# Changing a helical minibinder against a MarR-type protein

A lysine stood out on the target, an HTH marR-type domain-containing protein from Rhodobacterales: three acidic side chains of the 90-residue starting minibinder converged on it. All structures and effects on binding described here were computational predictions, not measurements.

Target sequence: MPSGPEDTGMEMADFLPYLLNQAAEQVSLEFQRTYKDKYGMLRTDWRVLFHLGRYGDLIATDIVQRARIHKTKVSRAVVRLEAMRFLVRDEVSTDRRQEILRLTPAGERAYADLSRIADDYNQKLWRNITPSERKRFTAFLVSLAGMDQRRRG

Starting binder: MRRRRRRRSEDDEYRLDYAEDELEDLAYDFAEGDNEEYRRLRRRRGGRRAAARQLYRFIYRQARRLLRRYGLPESDLYDIVLRVFRDFFP

Co-folded model of the target and the binder:
Amino acid sequence: MPSGPEDTGMEMADFLPYLLNQAAEQVSLEFQRTYKDKYGMLRTDWRVLFHLGRYGDLIATDIVQRARIHKTKVSRAVVRLEAMRFLVRDEVSTDRRQEILRLTPAGERAYADLSRIADDYNQKLWRNITPSERKRFTAFLVSLAGMDQRRRG
Amino acid sequence: MRRRRRRRSEDDEYRLDYAEDELEDLAYDFAEGDNEEYRRLRRRRGGRRAAARQLYRFIYRQARRLLRRYGLPESDLYDIVLRVFRDFFP
């Protein structure tokens, strides 16, 4: 907590940007323990693994654009995941400096495991919220994030 | 005994990793997006040193804020700042 909120505590509890930031940090820190404890992954490592598992083989540039993670961070994550034997690289013959990134069988298993745990964790986060409340809260958050131009299916 | 290491507990290690990740994002946002003076200095002949000072001060301020926010000891400050700063000025 910043030192200031204690001086104005009840107003901070009503200030939505503050609440959202605090909640996102807490939830992210809790889930971080999972990929760090089980696989020694940093946050960017997990995000790169996720994209390769979700979207299949990609070049690093694709991951940079899709995940909006800076290229240096992606490059370092690729090195770490390769060292963990979760991915391999193949050079693209048309551009010798572009490499296709692909999960190994071990990387696929780690992705499946962490995805299952992520789903379970997400269900836990909603466990005391009715489906109707969840739908309302989700729509509210999507609107705030500027994501509501898409229809939910 | 872990007292000679900067990290003293497992909870501190998680929070430090998270803080460093956030600091990296802030540094890249600063250097590539939000600070026109930095970008101008970076491109100008003879401006590299001034750009480096500006970025270092920014990273340092954010690192102090983040370590306080996550309850991390200030003894981690210098290492985290340097690790992030090296992305821009090796």

That lysine, K73, met binder D21, E24 and D25 on helix 1, which supplied most of the interface. Each trial changed the incumbent, the best binder so far.

## Trial 1: Y14T

The Y14T variant's affinity was estimated to be far below the incumbent's. On helix 1, Y14 had rested against target R33, K36 and D37, hydrogen-bonding to D37 and, through a backbone contact, Q32. The variant had no reliable placement, perhaps because threonine was too short to span that patch.

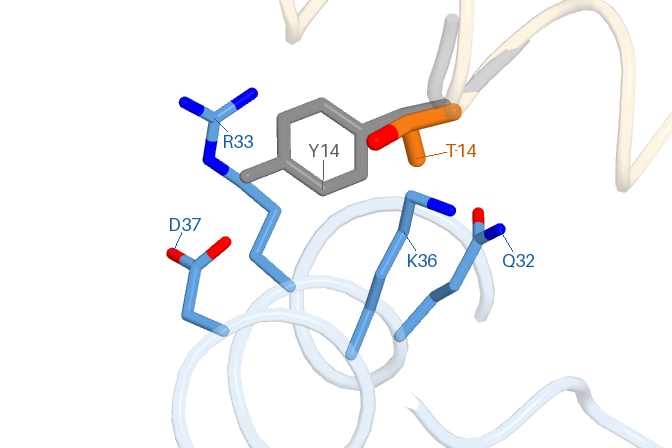
Y14T laid onto the earlier pose, with the old side chain gray, the new one orange, and target Q32, R33, K36 and D37 blue. Each close-up shows one of several predicted models, with close polar atoms joined by dashes; the text goes by what most predictions agree on, which may be fewer bonds.

## Trial 2: Y14F, D21F and E22R

With Y14F, D21F and E22R, the predicted complex seemed much more loosely bound, and its geometry was uncertain. Position 14 lost its hydroxyl, position 21 lost the charge that had paired with target R43 and K73, and E22 had had no steady partner. No single change could be blamed.

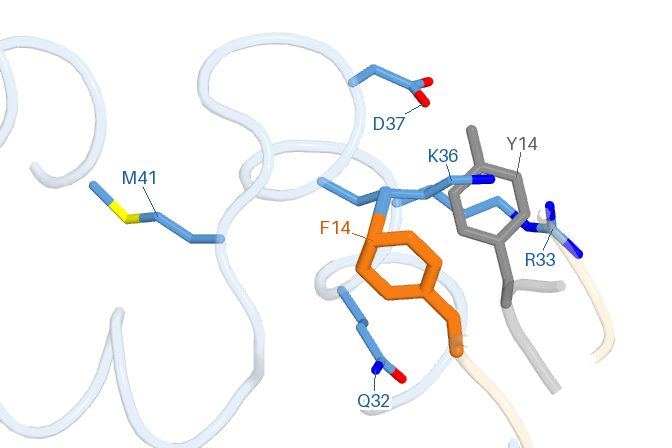
Y14F with target Q32, R33, K36, D37 and M41.

## Trial 3: D21Y

Modeling suggested that D21Y greatly loosened binding. D21 had formed salt bridges with target R43 and K73 and a hydrogen bond with T44. No dependable arrangement emerged with tyrosine, whose bulky neutral ring probably suited this basic site poorly.

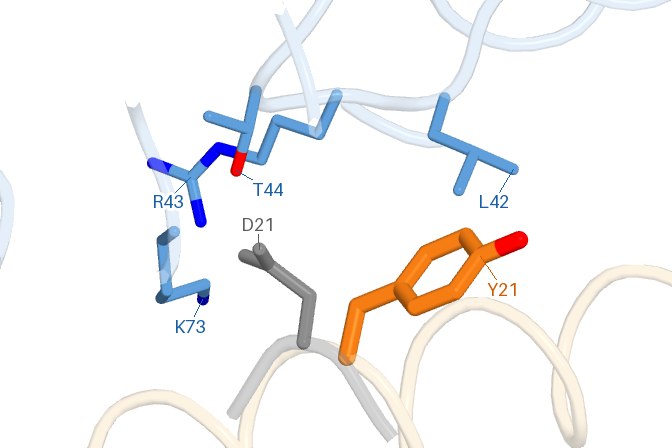
D21Y with target L42, R43, T44 and K73.

## Trial 4: Y70L

The Y70L variant's estimated affinity exceeded the incumbent's, and the change was kept. On helix 3, tyrosine had touched target E25 and L29, whereas leucine touched only E25. Elsewhere, binder E22 gained a salt bridge to target R43, and binder D29 a hydrogen bond to target H70. The smaller side chain may have let helix 1 settle better.

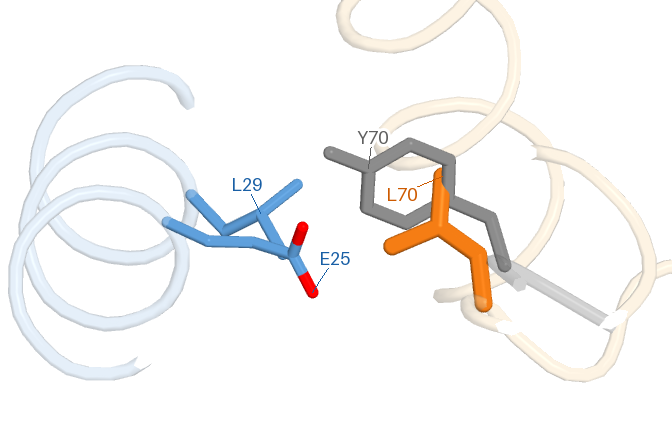
Y70L with target E25 and L29.

## Trial 5: Y18H and Y28D

With Y18H and Y28D, the modeled complex seemed far more loosely bound. On helix 1, H18 gained a hydrogen bond to target E25 and still touched L29, but lost S28. Binder Y28 had covered target H70, T72 and K73; aspartate kept H70 and hydrogen-bonded to T72, but lost K73. Binder E22 also traded its bridge to target R43 for a place near the like-charged E25. Reduced packing and repulsion may both have contributed.

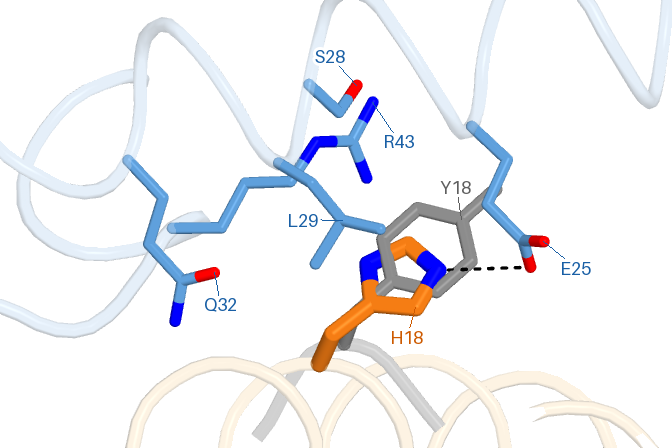
Y18H with target E25, S28, L29, Q32 and R43.

## Trial 6: Y28L and D87I

The modeled complex suggested that Y28L with D87I tightened binding, and both were carried forward. Leucine preserved tyrosine's contacts with target H70, T72 and K73. On helix 4, I87 lay against target R76 in place of a salt bridge, while binder E22 lost its bridge to target R43. Lysine and arginine offer carbon chains for nonpolar packing, which may explain the gain, though neither change was isolated.

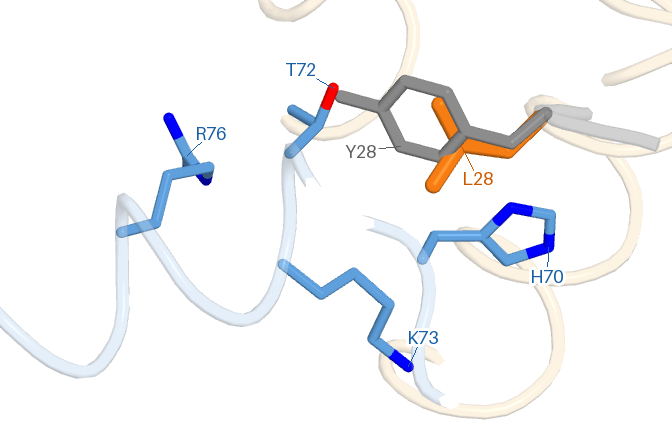
Y28L with target H70, T72, K73 and R76.

## Trial 7: Y18H, D21Q and D29S

Affinity with Y18H, D21Q and D29S was estimated to be far lower than the incumbent's. The original residues had supplied packing around target L29, salt bridges to R43 and K73, and a hydrogen bond to H70, respectively. The variant could not be placed reliably, leaving each change's share unknown.

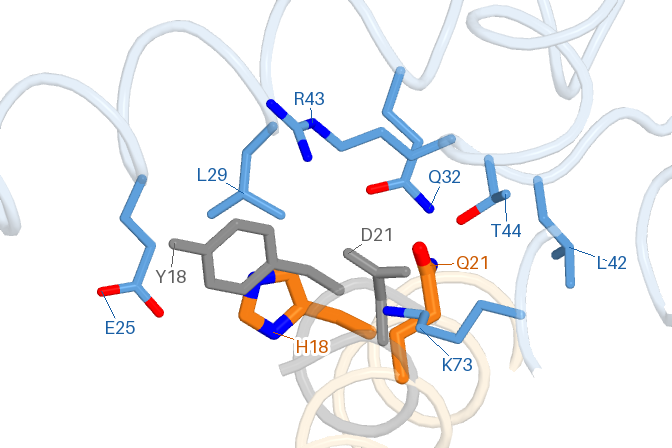
D21Q and Y18H with target residues including E25, L29, R43 and K73.

## Trial 8: Y14D and L28T

With Y14D and L28T, the computed complex seemed much looser and had no trustworthy geometry. Aspartate replaced a broad ring with negative charge near target D37, while threonine offered less nonpolar surface to target H70, T72 and K73. Either could have hurt.

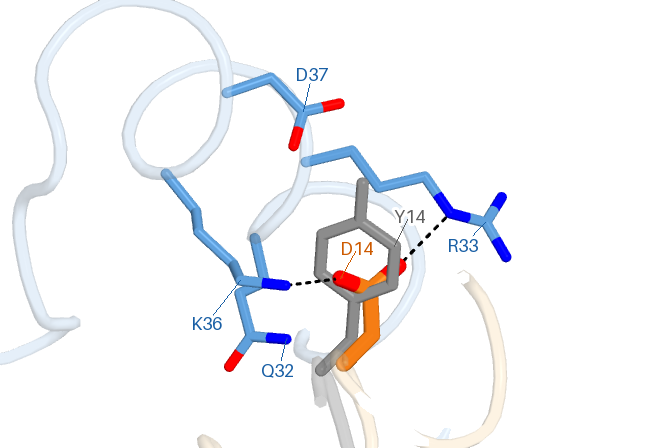
Y14D with target Q32, R33, K36 and D37.

## Trial 9: R4W, R7G and D11E

Modeling suggested that R4W, R7G and D11E tightened binding, giving a new incumbent. Loop positions 4 and 7 had no steady target contact before or after, and E11 retained the salt bridge to target R33. Binder R3 newly touched target L42, while binder E10 approached the like-charged target D37. These contacts did not clearly explain the gain.

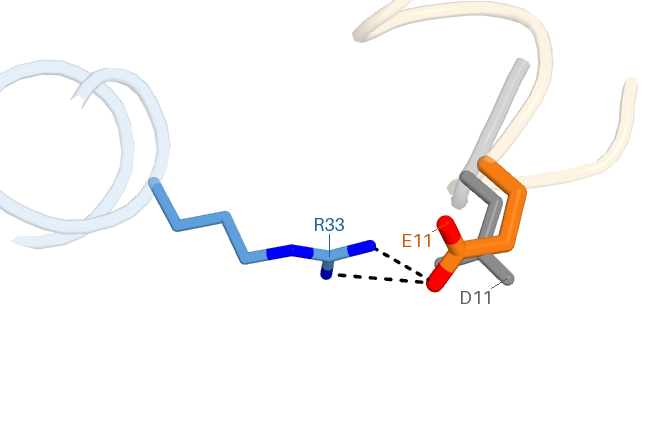
D11E with target R33.

## Trial 10: D25L and L28Y

The variant with D25L and L28Y had a far lower estimated affinity than the incumbent. Its placement was uncertain. Tyrosine had been accommodated at position 28 earlier, so removing the salt bridge from D25 to target K73 seemed the likelier cause.

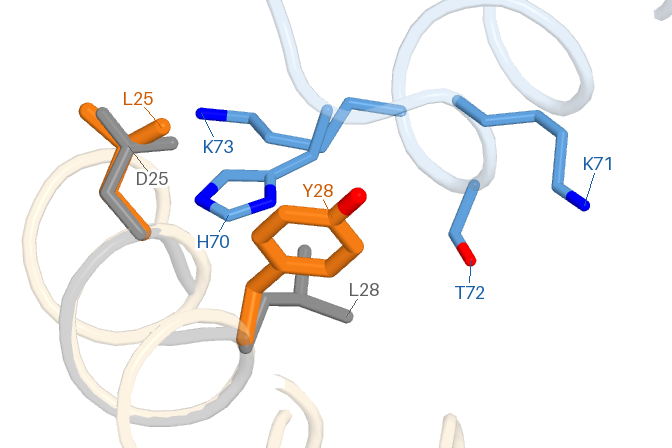
L28Y and D25L laid onto the earlier pose, with target H70, K71, T72 and K73.

## Trial 11: R2P, E13D and R86P

With R2P, E13D and R86P, the predicted complex seemed more loosely bound. None of these positions steadily touched the target in either design. Binder R3 left target L42, and binder R15 reached target L29. Proline may have disturbed helix 4 at position 86, but the contacts gave no clear answer.

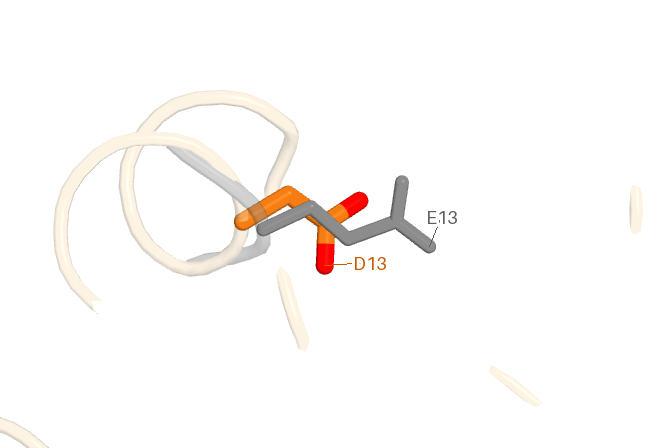
E13D, with no target residue close enough to draw.

## Trial 12: D25L

Modeling suggested that D25L alone greatly loosened binding. Leucine could not replace the salt bridge to target K73, and no convincing bound arrangement remained. This change was enough to account for trial 10, and implied that neighboring acids could not compensate.

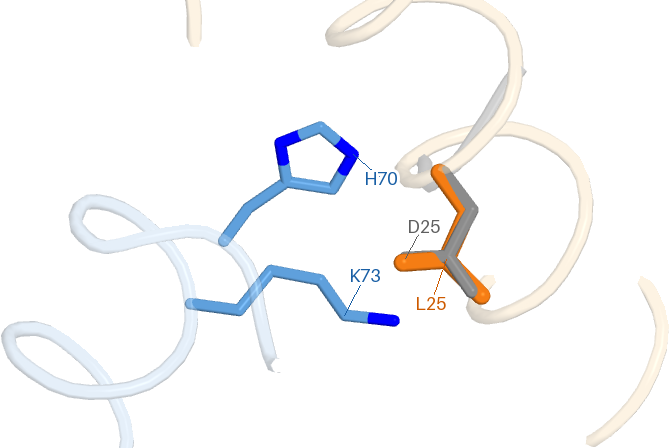
D25L laid onto the earlier pose, with target H70 and K73.

## Trial 13: E11I, D17S and D21S

Estimated affinity with E11I, D17S and D21S fell far below the incumbent's. The three acids had paired with target R33, K36, R43 and K73. Without them the binder had no reliable placement, plausibly because helix 1 no longer matched that positive surface.

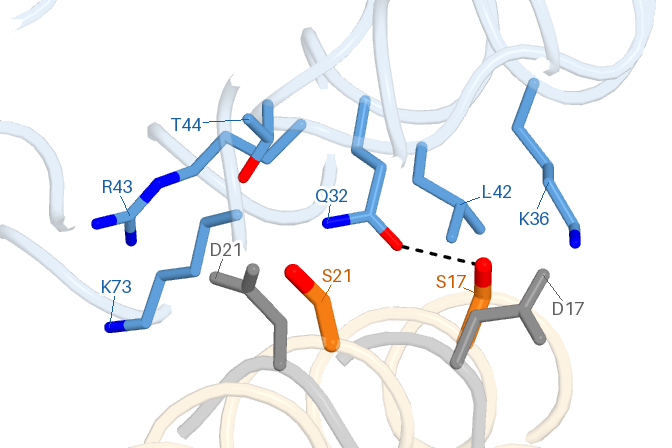
D21S and D17S with target residues including K36, R43 and K73.

## Trial 14: D21Q

With D21Q, the modeled complex seemed far more loosely bound. Glutamine touched target L42, hydrogen-bonded to the R43 backbone and kept a backbone hydrogen bond with K73, but both salt bridges vanished. Binder E24 switched from target K73 to R76, which binder I87 stopped touching. Neutral hydrogen bonds apparently could not substitute for charge.

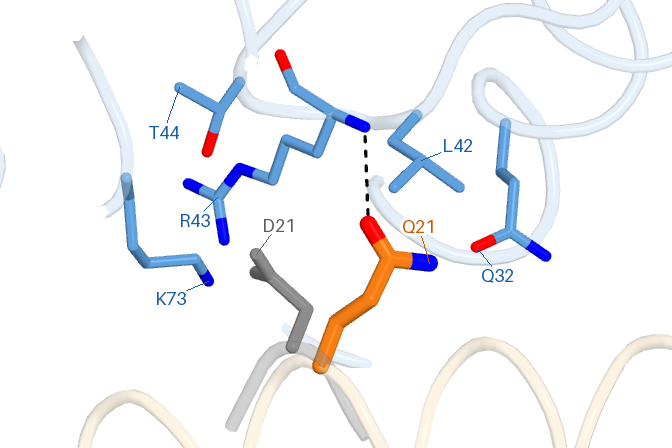
D21Q with target Q32, L42, R43, T44 and K73.

## Trial 15: R3W, L28A and D29E

The modeled complex suggested that R3W, L28A and D29E sharply loosened binding. W3 lost arginine's contact with target L42, A28 reached target H70 but no longer T72 or K73, and E29 touched H70 without the former hydrogen bond. Binder E24 also lost its bridge to target K73. Thinner coverage around that lysine was one plausible cause.

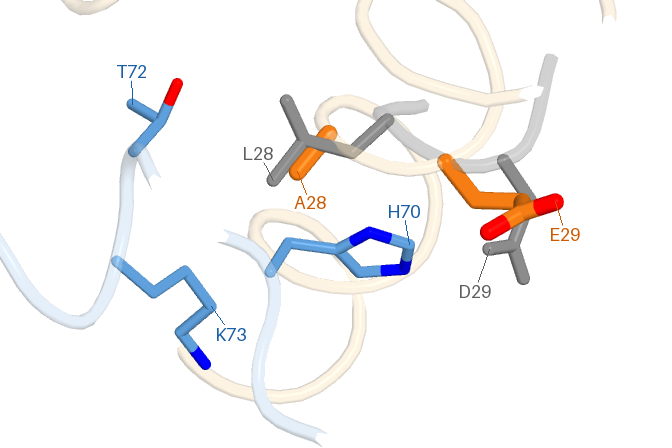
L28A and D29E with target H70, T72 and K73.

## Trial 16: F85L

The F85L variant's affinity was estimated to be close to the incumbent's, and it was not adopted. Neither side chain at this helix 4 position steadily contacted the target. Binder I87 lost contact with target R76 at little apparent cost.

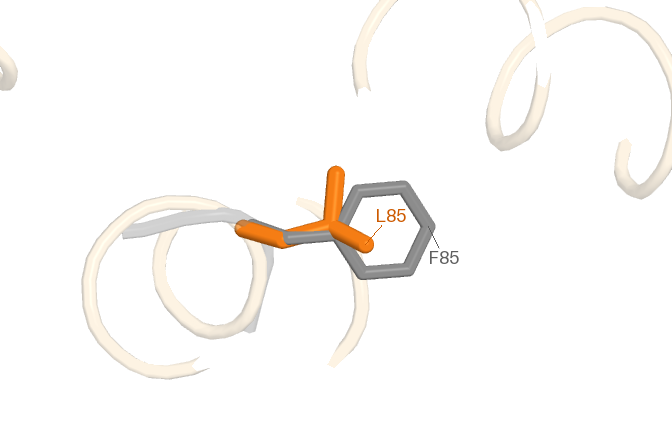
F85L, with no target residue close enough to draw.

## Trial 17: F30W and E32D

With F30W and E32D, the predicted complex seemed about as tightly bound, so the incumbent stayed. Position 30 remained without a steady target partner. The shorter D32 kept the hydrogen bond to target H70, although binder D29 lost its own.

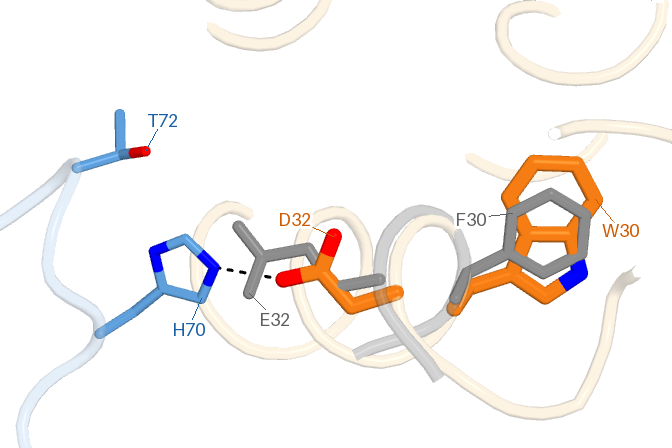
E32D and F30W with target H70 and T72.

## The resulting design

The best design came from trial 9 and carried R4W, R7G, D11E, Y28L, Y70L and D87I. It was predicted to bind far better than the start, with a confidently modeled interface.

Final binder: MRRWRRGRSEEDEYRLDYAEDELEDLALDFAEGDNEEYRRLRRRRGGRRAAARQLYRFIYRQARRLLRRLGLPESDLYDIVLRVFRIFFP

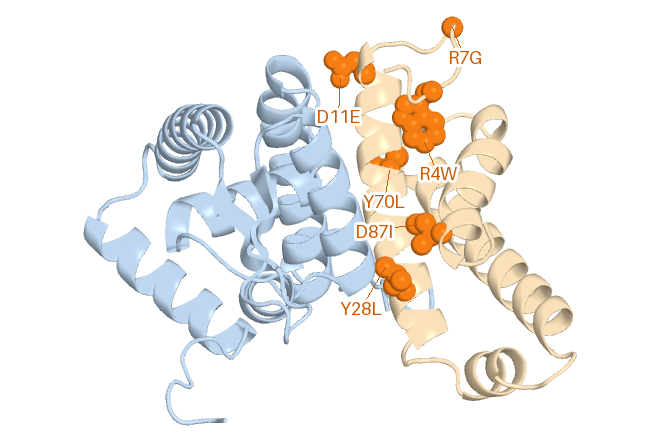
The final complex, with the target pale blue, the binder pale orange and changed side chains as orange spheres.

## What the target wanted

The predictions favored an acidic helix facing the target's basic residues. Binder D21, between target R43 and K73, and binder D25, beside K73, had the clearest support, since every neutral replacement tried alone was very costly. Binder E11, D17 and E24 extended that pairing, though their individual value was untested.

Packing also appeared important. The predictions favored tyrosine at binder position 14, against target R33, K36 and D37, and leucine over tyrosine at binder position 70, beside target E25. Support for binder Y18, L28 and I87 came only from combined changes.

The changes to avoid were neutralizing binder positions 21 or 25 and shrinking position 14. Less certainly, the predictions also disfavored histidine at 18, small or polar substitutes for L28, and proline within helix 4.